The starting design is an 88-residue helical minibinder, modelled against a DUF6894 family protein from Roseomonas elaeocarpi. All structures and outcomes described here are computed, and none has been checked by experiment.

Target sequence: MPLYYFDTIAGSGLIRDAIGMDYPDDGTARREAIAALPNIAADELPDGDLRIFSVIVRNDKERAIFIADLTLTGRWLR

Starting binder sequence: SNLSRKERLKIAFKDLEEAKEEFKKYMKKGDATGAIAVIIKFLEGISEFLGEKAPKAIKAMSQAVMEGKSIKEIEKYWEEIRRVLESQ

Here is the predicted structure of the unmutated complex.
């Protein structure tokens, strides 16, 4: 199975994945990147009214092939 | 914060120039993830001036980086952000 790397971008900064994980294909790696976002956000929320959390998938040739962004926007309605 | 909106705007212009320089450093290394991290951190930090334009800019600029666009080809996005800050 191909090896994929998952770099995380949040308010805490950039965390580069040096270990990686084997998945059958790009579509599976995409799903895993998206699945990681709730926990990343939970570690930093509820701070801020606009927050952006991202995971970037790199393949075994070190090419970035997918990015997922989770965006929080909050506003007062008064 | 204790800073006025005008003072925060001056900081935003300084942060723009710093982010542009840091972005170029990552791009010259071929470090797409680092370049995108600079973009996201900067745009999140000035989001009070950009509103919904911040996530839109992040999407457009990160896509350009992922597609292998050059520093020169991406300059238009930095200039658009500058124009938005200038309109504040």
């Amino acid at each position: 199975m191909p090896l994929y790397y998952f770099d995380t971008i949040a308010g805490s900064g950039l965390i580069r994945d040096a270990i990686g994980m084997d998945y059958p294909d790009d579509g599976t790696a995409r799903r895993e990147a998206i699945a990681a976002l709730p926990n990343i956000a939970a570690d930093e929320l509820p701070d801020g009214d606009l927050r952006i959390f991202s995971v970037i998938v790199r393949n075994d040739k070190e090419r970035a092939i997918f990015i997922a962004d989770l965006t929080l926007t909050g506003r007062w309605l008064r | 914060s204790n800073l006025s909106r005008k003072e925060r705007l001056k900081i935003a212009f300084k942060d723009l120039e710093e982010a542009k320089e840091e972005f170029k450093k990552y791009m010259k290394k071929g470090d797409a993830t680092g370049a995108i991290a600079v973009i996201i951190k900067f745009l999140e930090g000035i989001s009070e001036f950009l509103g919904e334009k911040a996530p839109k800019a992040i999407k457009a600029m990160s896509q350009a980086v992922m597609e292998g666009k050059s520093i020169k080809e991406i300059e238009k996005y930095w200039e658009e952000i500058r124009r938005v800050l200038e309109s504040q």

The binder lays its second and third helices across the target's strands and adjoining loops. On helix 2, T33 hydrogen-bonds to target D7, while I36, A37 and I40 cover a hydrophobic surface formed by target I9, L14, I52, I56 and I67. Salt bridges flank this patch, joining the binder's loop residue D31 to target R16 and binder E44 to target R51. From helix 3, binder I58 meets target I52, and binder M66 rests on the target segment from A64 to I67. Every substitution below is made in the binder.

## Candidate 1: T33K

Besides its hydrogen bond, binder T33 fits against target D7, L14 and I56. Replacing it with lysine is predicted to be severely damaging. The model no longer places the binder with confidence, so the new contacts cannot be read. Although lysine is opposite in charge to target D7, it is probably too long for this site.

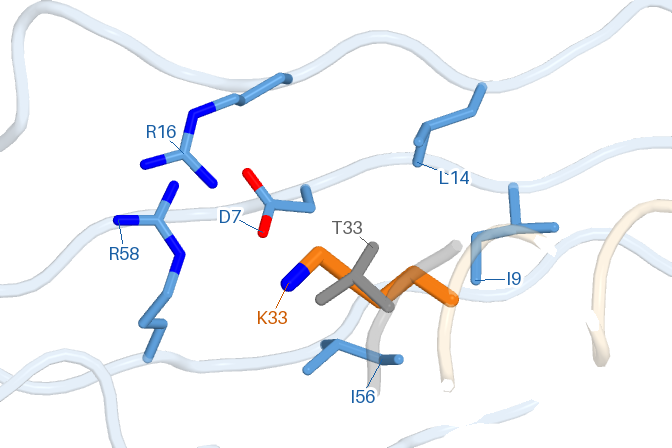
T33K near target D7, I9, L14, R16, I56 and R58, with the old side chain in gray, the new one in orange and target residues in blue. Dashes in these pictures mark polar contacts in a single prediction; the description keeps to bonds found in a majority of the models.

## Candidate 2: T33S

Serine keeps the hydroxyl that T33 offers to target D7 but lacks its methyl group. The calculation favors this substitution, and the candidate becomes the current lead. S33 retains the hydrogen bond and still touches target D7 and L14, though no longer I56. Elsewhere, binder I36 gains target I9, and binder P55 moves from target T71 to L50. The smaller side chain may let the helix settle more closely.

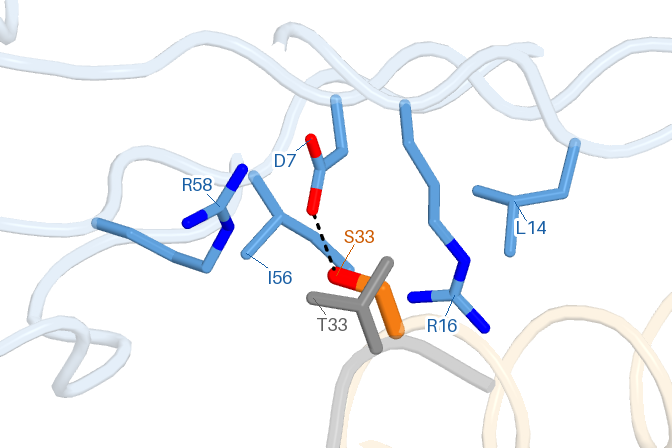
T33S among target D7, L14, R16, I56 and R58.

## Candidate 3: S33L

Leucine replaces the serine that bonds to target D7 and touches L14. This candidate ranks far lower than the current lead. L33 contacts target D7, L14 and I56, but the hydrogen bond is gone, binder I36 loses target I56 and I67, and binder M66 loses target A64. The added bulk appears to prop the interface open.

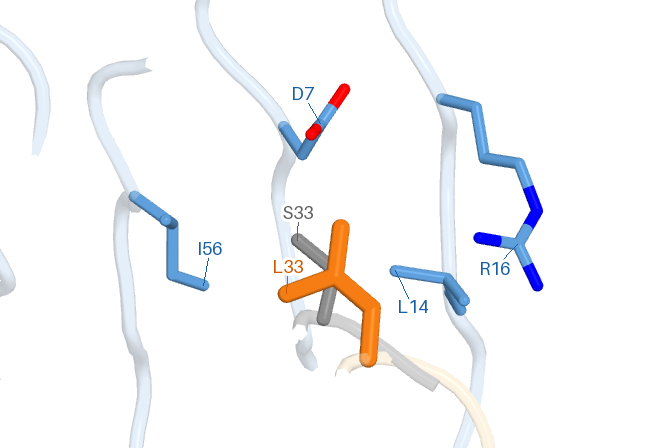
S33L beside target D7, L14, R16 and I56.

## Candidate 4: L43K

Binder L43, on helix 2, only grazes target L50. With lysine in its place, the design is less likely to bind, by the model. K43 makes the same marginal contact, and binder P55 regains target T71. These contacts do not explain the decline; the leucine may help hold the binder's own helices together.

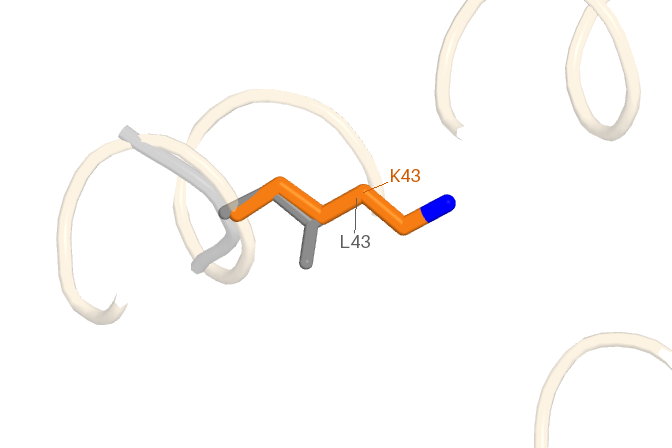
L43K, with no target residue near enough to be shown.

## Candidate 5: L43V

The same leucine at the fringe of target L50 now becomes valine. The substitution is predicted to be tolerated, with no clear gain, and the current lead keeps L43. V43 has no persistent contact with the target. Taken with L43K, this suggests that nonpolar character matters more here than reaching the target does.

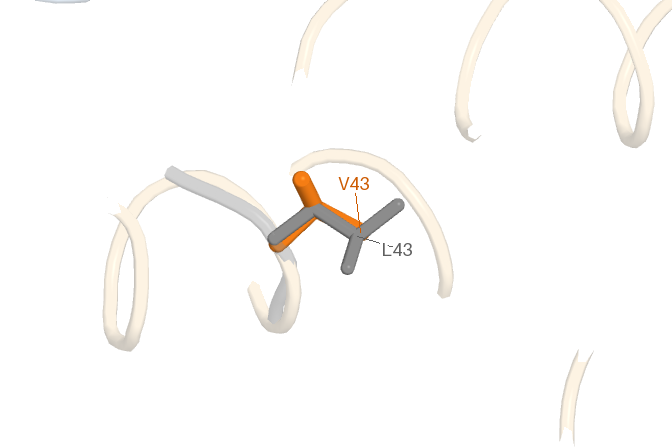
L43V, shown without target residues because none lies close by.

## Candidate 6: A37D

Binder A37 sits on helix 2 against target I9 and L14. Aspartate at this position is strongly disfavored by the calculation, which finds no reliable arrangement for the complex. A likely reason is the cost of stripping water from a carboxylate and burying it against hydrocarbon side chains.

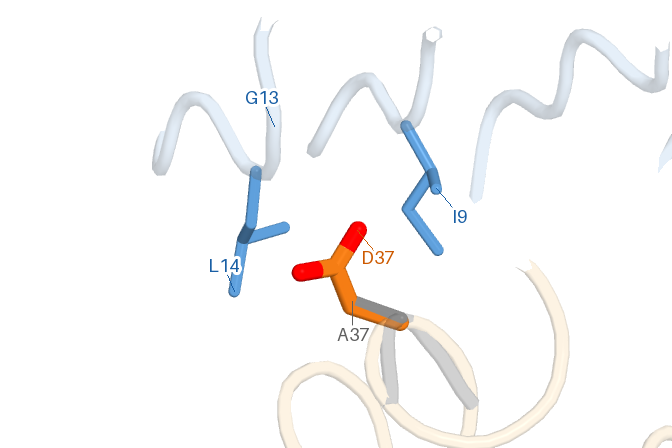
A37D laid onto the current lead's pose, with target I9, G13 and L14.

## Candidate 7: S47V

Farther along helix 2, S47 leans on target L50. Changing it to valine leaves the ranking essentially unchanged, and the serine stays. V47 touches the same leucine, so this contact seems to accept either a small polar or a small nonpolar side chain.

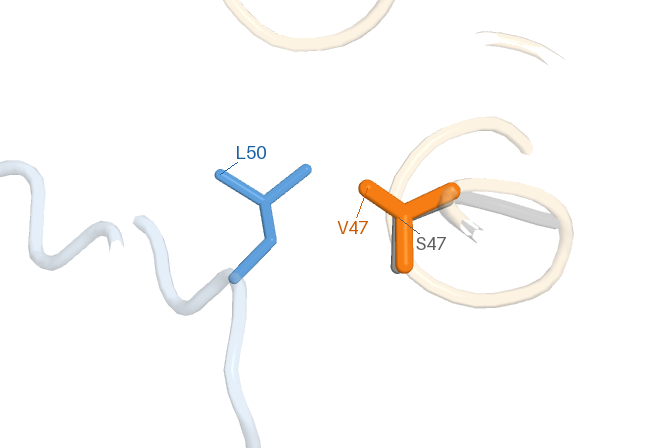
S47V next to target L50.

## Candidate 8: S33F

An aromatic ring takes the place of the serine that lies against target D7 and L14. S33F is predicted to weaken binding greatly. F33 reaches target D7, L14, R16, I56 and R58, yet it cannot supply the hydrogen bond, and binder I36 and M66 lose target I67 and A64, respectively. As with leucine, one residue seems to gain contacts at the expense of the surrounding fit.

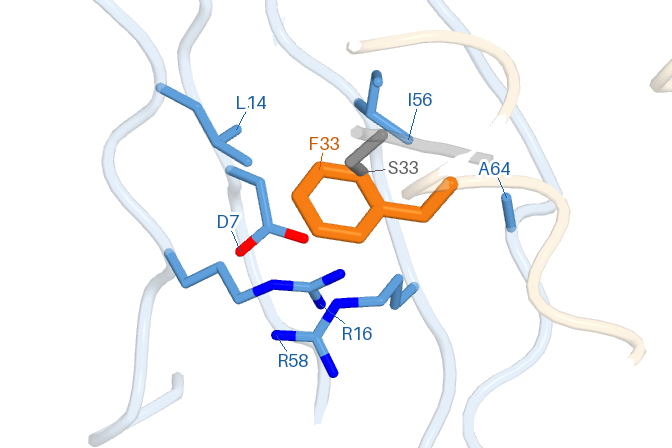
S33F with target D7, L14, R16, I56, R58 and A64.

## Candidate 9: G34K

Binder G34, on helix 2, lies just within reach of target L14 and R16. The lysine variant ranks lower than the current lead. K34 does settle against target L14, but it may crowd that loop, and its positive charge is probably unwelcome near target R16.

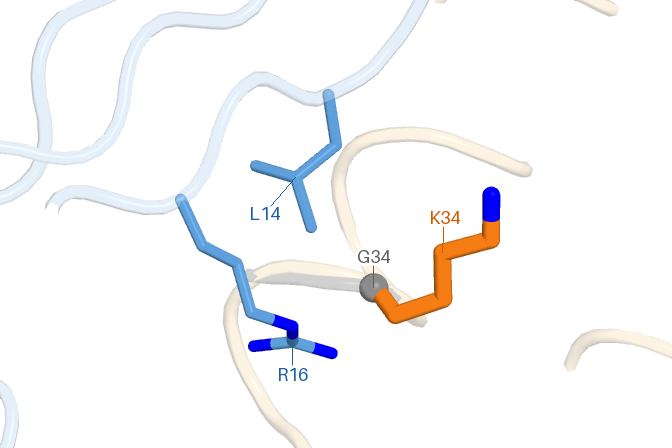
G34K alongside target L14 and R16.

## Candidate 10: G34T

Threonine gives the same glycine position a short, uncharged side chain near target L14 and R16. The calculation disfavors it, and G34 is retained. T34 forms a hydrogen bond to target R16, which evidently does not compensate. Since charged and neutral replacements both fall behind, limited room is a plausible common cause.

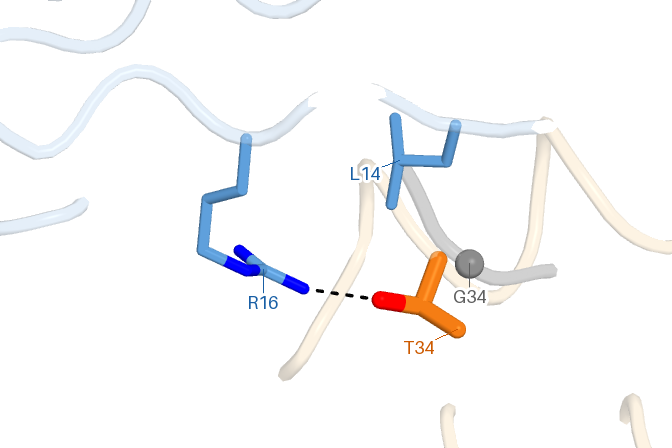
G34T facing target L14 and R16.

## Candidate 11: A37V

Valine enlarges the alanine that touches target I9 and L14. By the model, this candidate is about as likely to bind as the current lead, and it is not carried forward. V37 keeps those contacts and adds target G13. The contrast with aspartate suggests that the site can absorb a little extra volume as long as it is nonpolar.

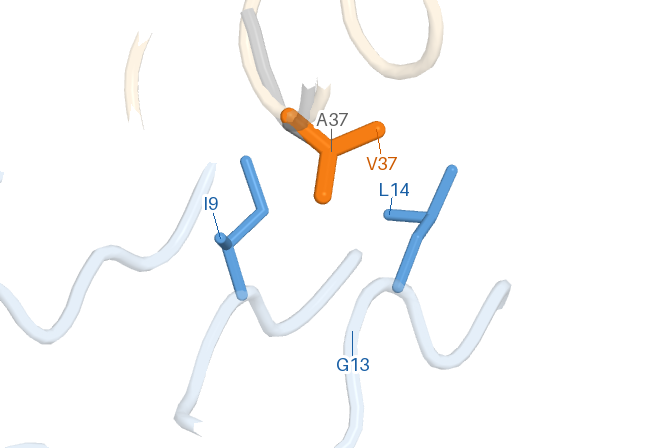
A37V against target I9, G13 and L14.

## Candidate 12: E44D

Binder E44, on helix 2, forms a salt bridge with target R51 and a hydrogen bond to the backbone of target I52. Shortening it to aspartate is predicted to weaken binding. D44 preserves the salt bridge but loses the backbone bond. With the charge unchanged, the difference probably lies in the reach of glutamate's extra methylene group.

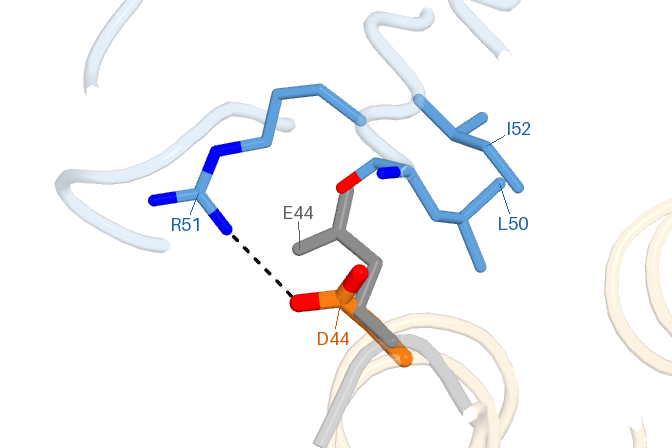
E44D near target L50, R51 and I52.

## Candidate 13: K41F

Binder K41, also on helix 2, makes no lasting contact with the target. Phenylalanine here is predicted to be advantageous, and K41F joins T33S in the current lead. The ring lies against target I9 and G13. It likely extends the hydrophobic patch formed by binder A37 and I40, using the space beside a target glycine that has no side chain to obstruct it.

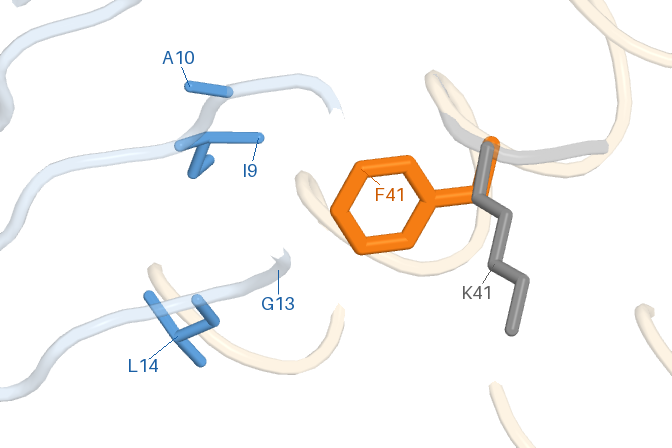
K41F with target I9, A10, G13 and L14.

## Candidate 14: S62E

On helix 3, S62 lightly brushes target I67. The glutamate variant ranks higher and becomes the current lead, carrying T33S and K41F with it. E62 makes fuller contact with target I67, presumably through its methylene groups. Its carboxylate also comes near the like charge of target D69, so the contacts only partly explain the result; better packing may outweigh the repulsion.

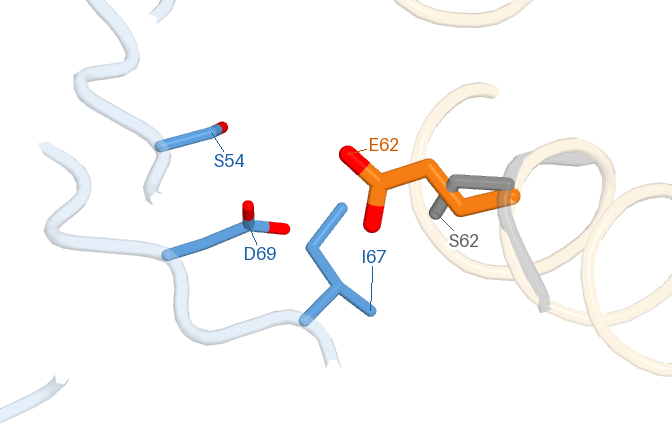
S62E beside target S54, I67 and D69.

## Candidate 15: S33F with F41 and E62

In the current lead, S33 still bonds to target D7 and touches L14. Introducing phenylalanine in this background is predicted to be highly damaging. F33 spreads over target D7, T8, I9, L14, I15 and R16, and binder F41 picks up target A10. However, the hydrogen bond disappears, binder I36 parts from target I56 and I67, and binder M66 from target I65. The gains at other positions apparently make no more room for a ring here.

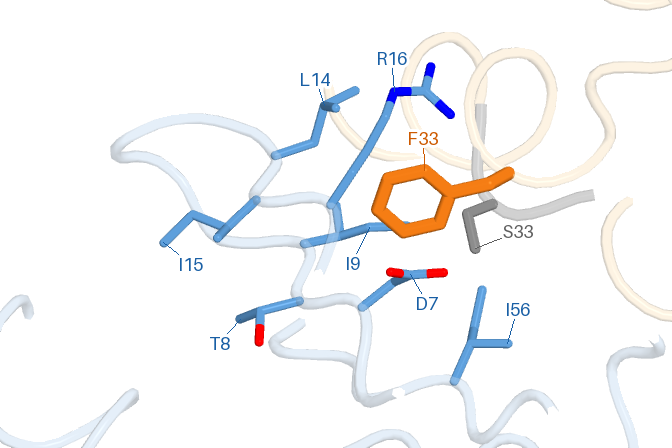
S33F among target D7, T8, I9, L14, I15, R16 and I56.

## Candidate 16: E44Y

Tyrosine replaces E44, which rests on target L50 and R51, pairs with the charge of R51 and bonds to the I52 backbone. The substitution is disfavored by the calculation. Y44 contacts target D49 through I52 and bonds to the backbone of R51, while binder F41 gains target A10 and L50. The salt bridge and the original backbone bond are lost, however, as are the contacts of binder I40 with target I52 and of binder S47 and P55 with target L50. The ring probably displaces its neighbors while removing a well-matched polar anchor.

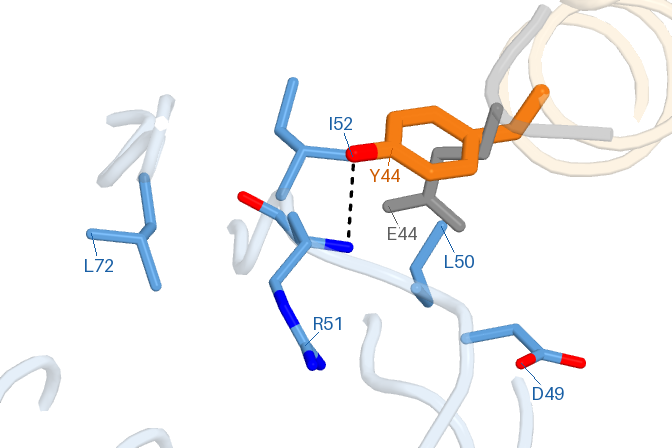
E44Y with target D49, L50, R51, I52 and L72.

## The final design and what the target prefers

The best design combines T33S, K41F and S62E. It ranks far higher than the starting design, and its interface is predicted with confidence.

Final binder sequence: SNLSRKERLKIAFKDLEEAKEEFKKYMKKGDASGAIAVIIFFLEGISEFLGEKAPKAIKAMEQAVMEGKSIKEIEKYWEEIRRVLESQ

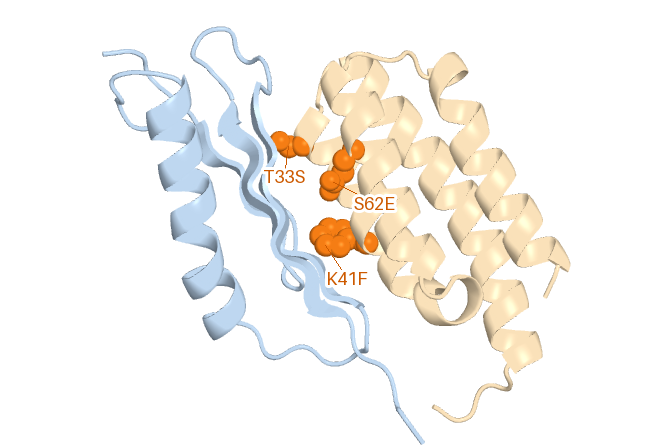
The final complex, with the target in pale blue, the binder in pale orange and the side chains introduced by T33S, K41F and S62E as orange spheres.

The predictions favor a nonpolar helical face over the target's isoleucines and leucines. Binder I36, A37 and I40 form its center, and an aromatic ring at position 41 extends it over target I9 and G13. Helix 3 adds P55, I58 and M66, whose roles rest on modelled contacts alone, and E62, which is preferred to serine beside target I67.

Around this face, the model favors polar side chains of closely matched size. Binder position 33 does best with serine, whose small hydroxyl meets target D7, and position 44 with glutamate, which reaches both target R51 and the I52 backbone. Binder D31, never varied, keeps its salt bridge with target R16.

Valine is predicted to be tolerated at binder positions 37, 43 and 47, without clear benefit. The calculations argue most strongly against long or bulky residues at 33 and aspartate at 37, and also against lysine or threonine in place of G34, lysine at 43, and aspartate or tyrosine at 44. Throughout, they favor an added contact only when the surrounding packing and polar anchors are largely preserved.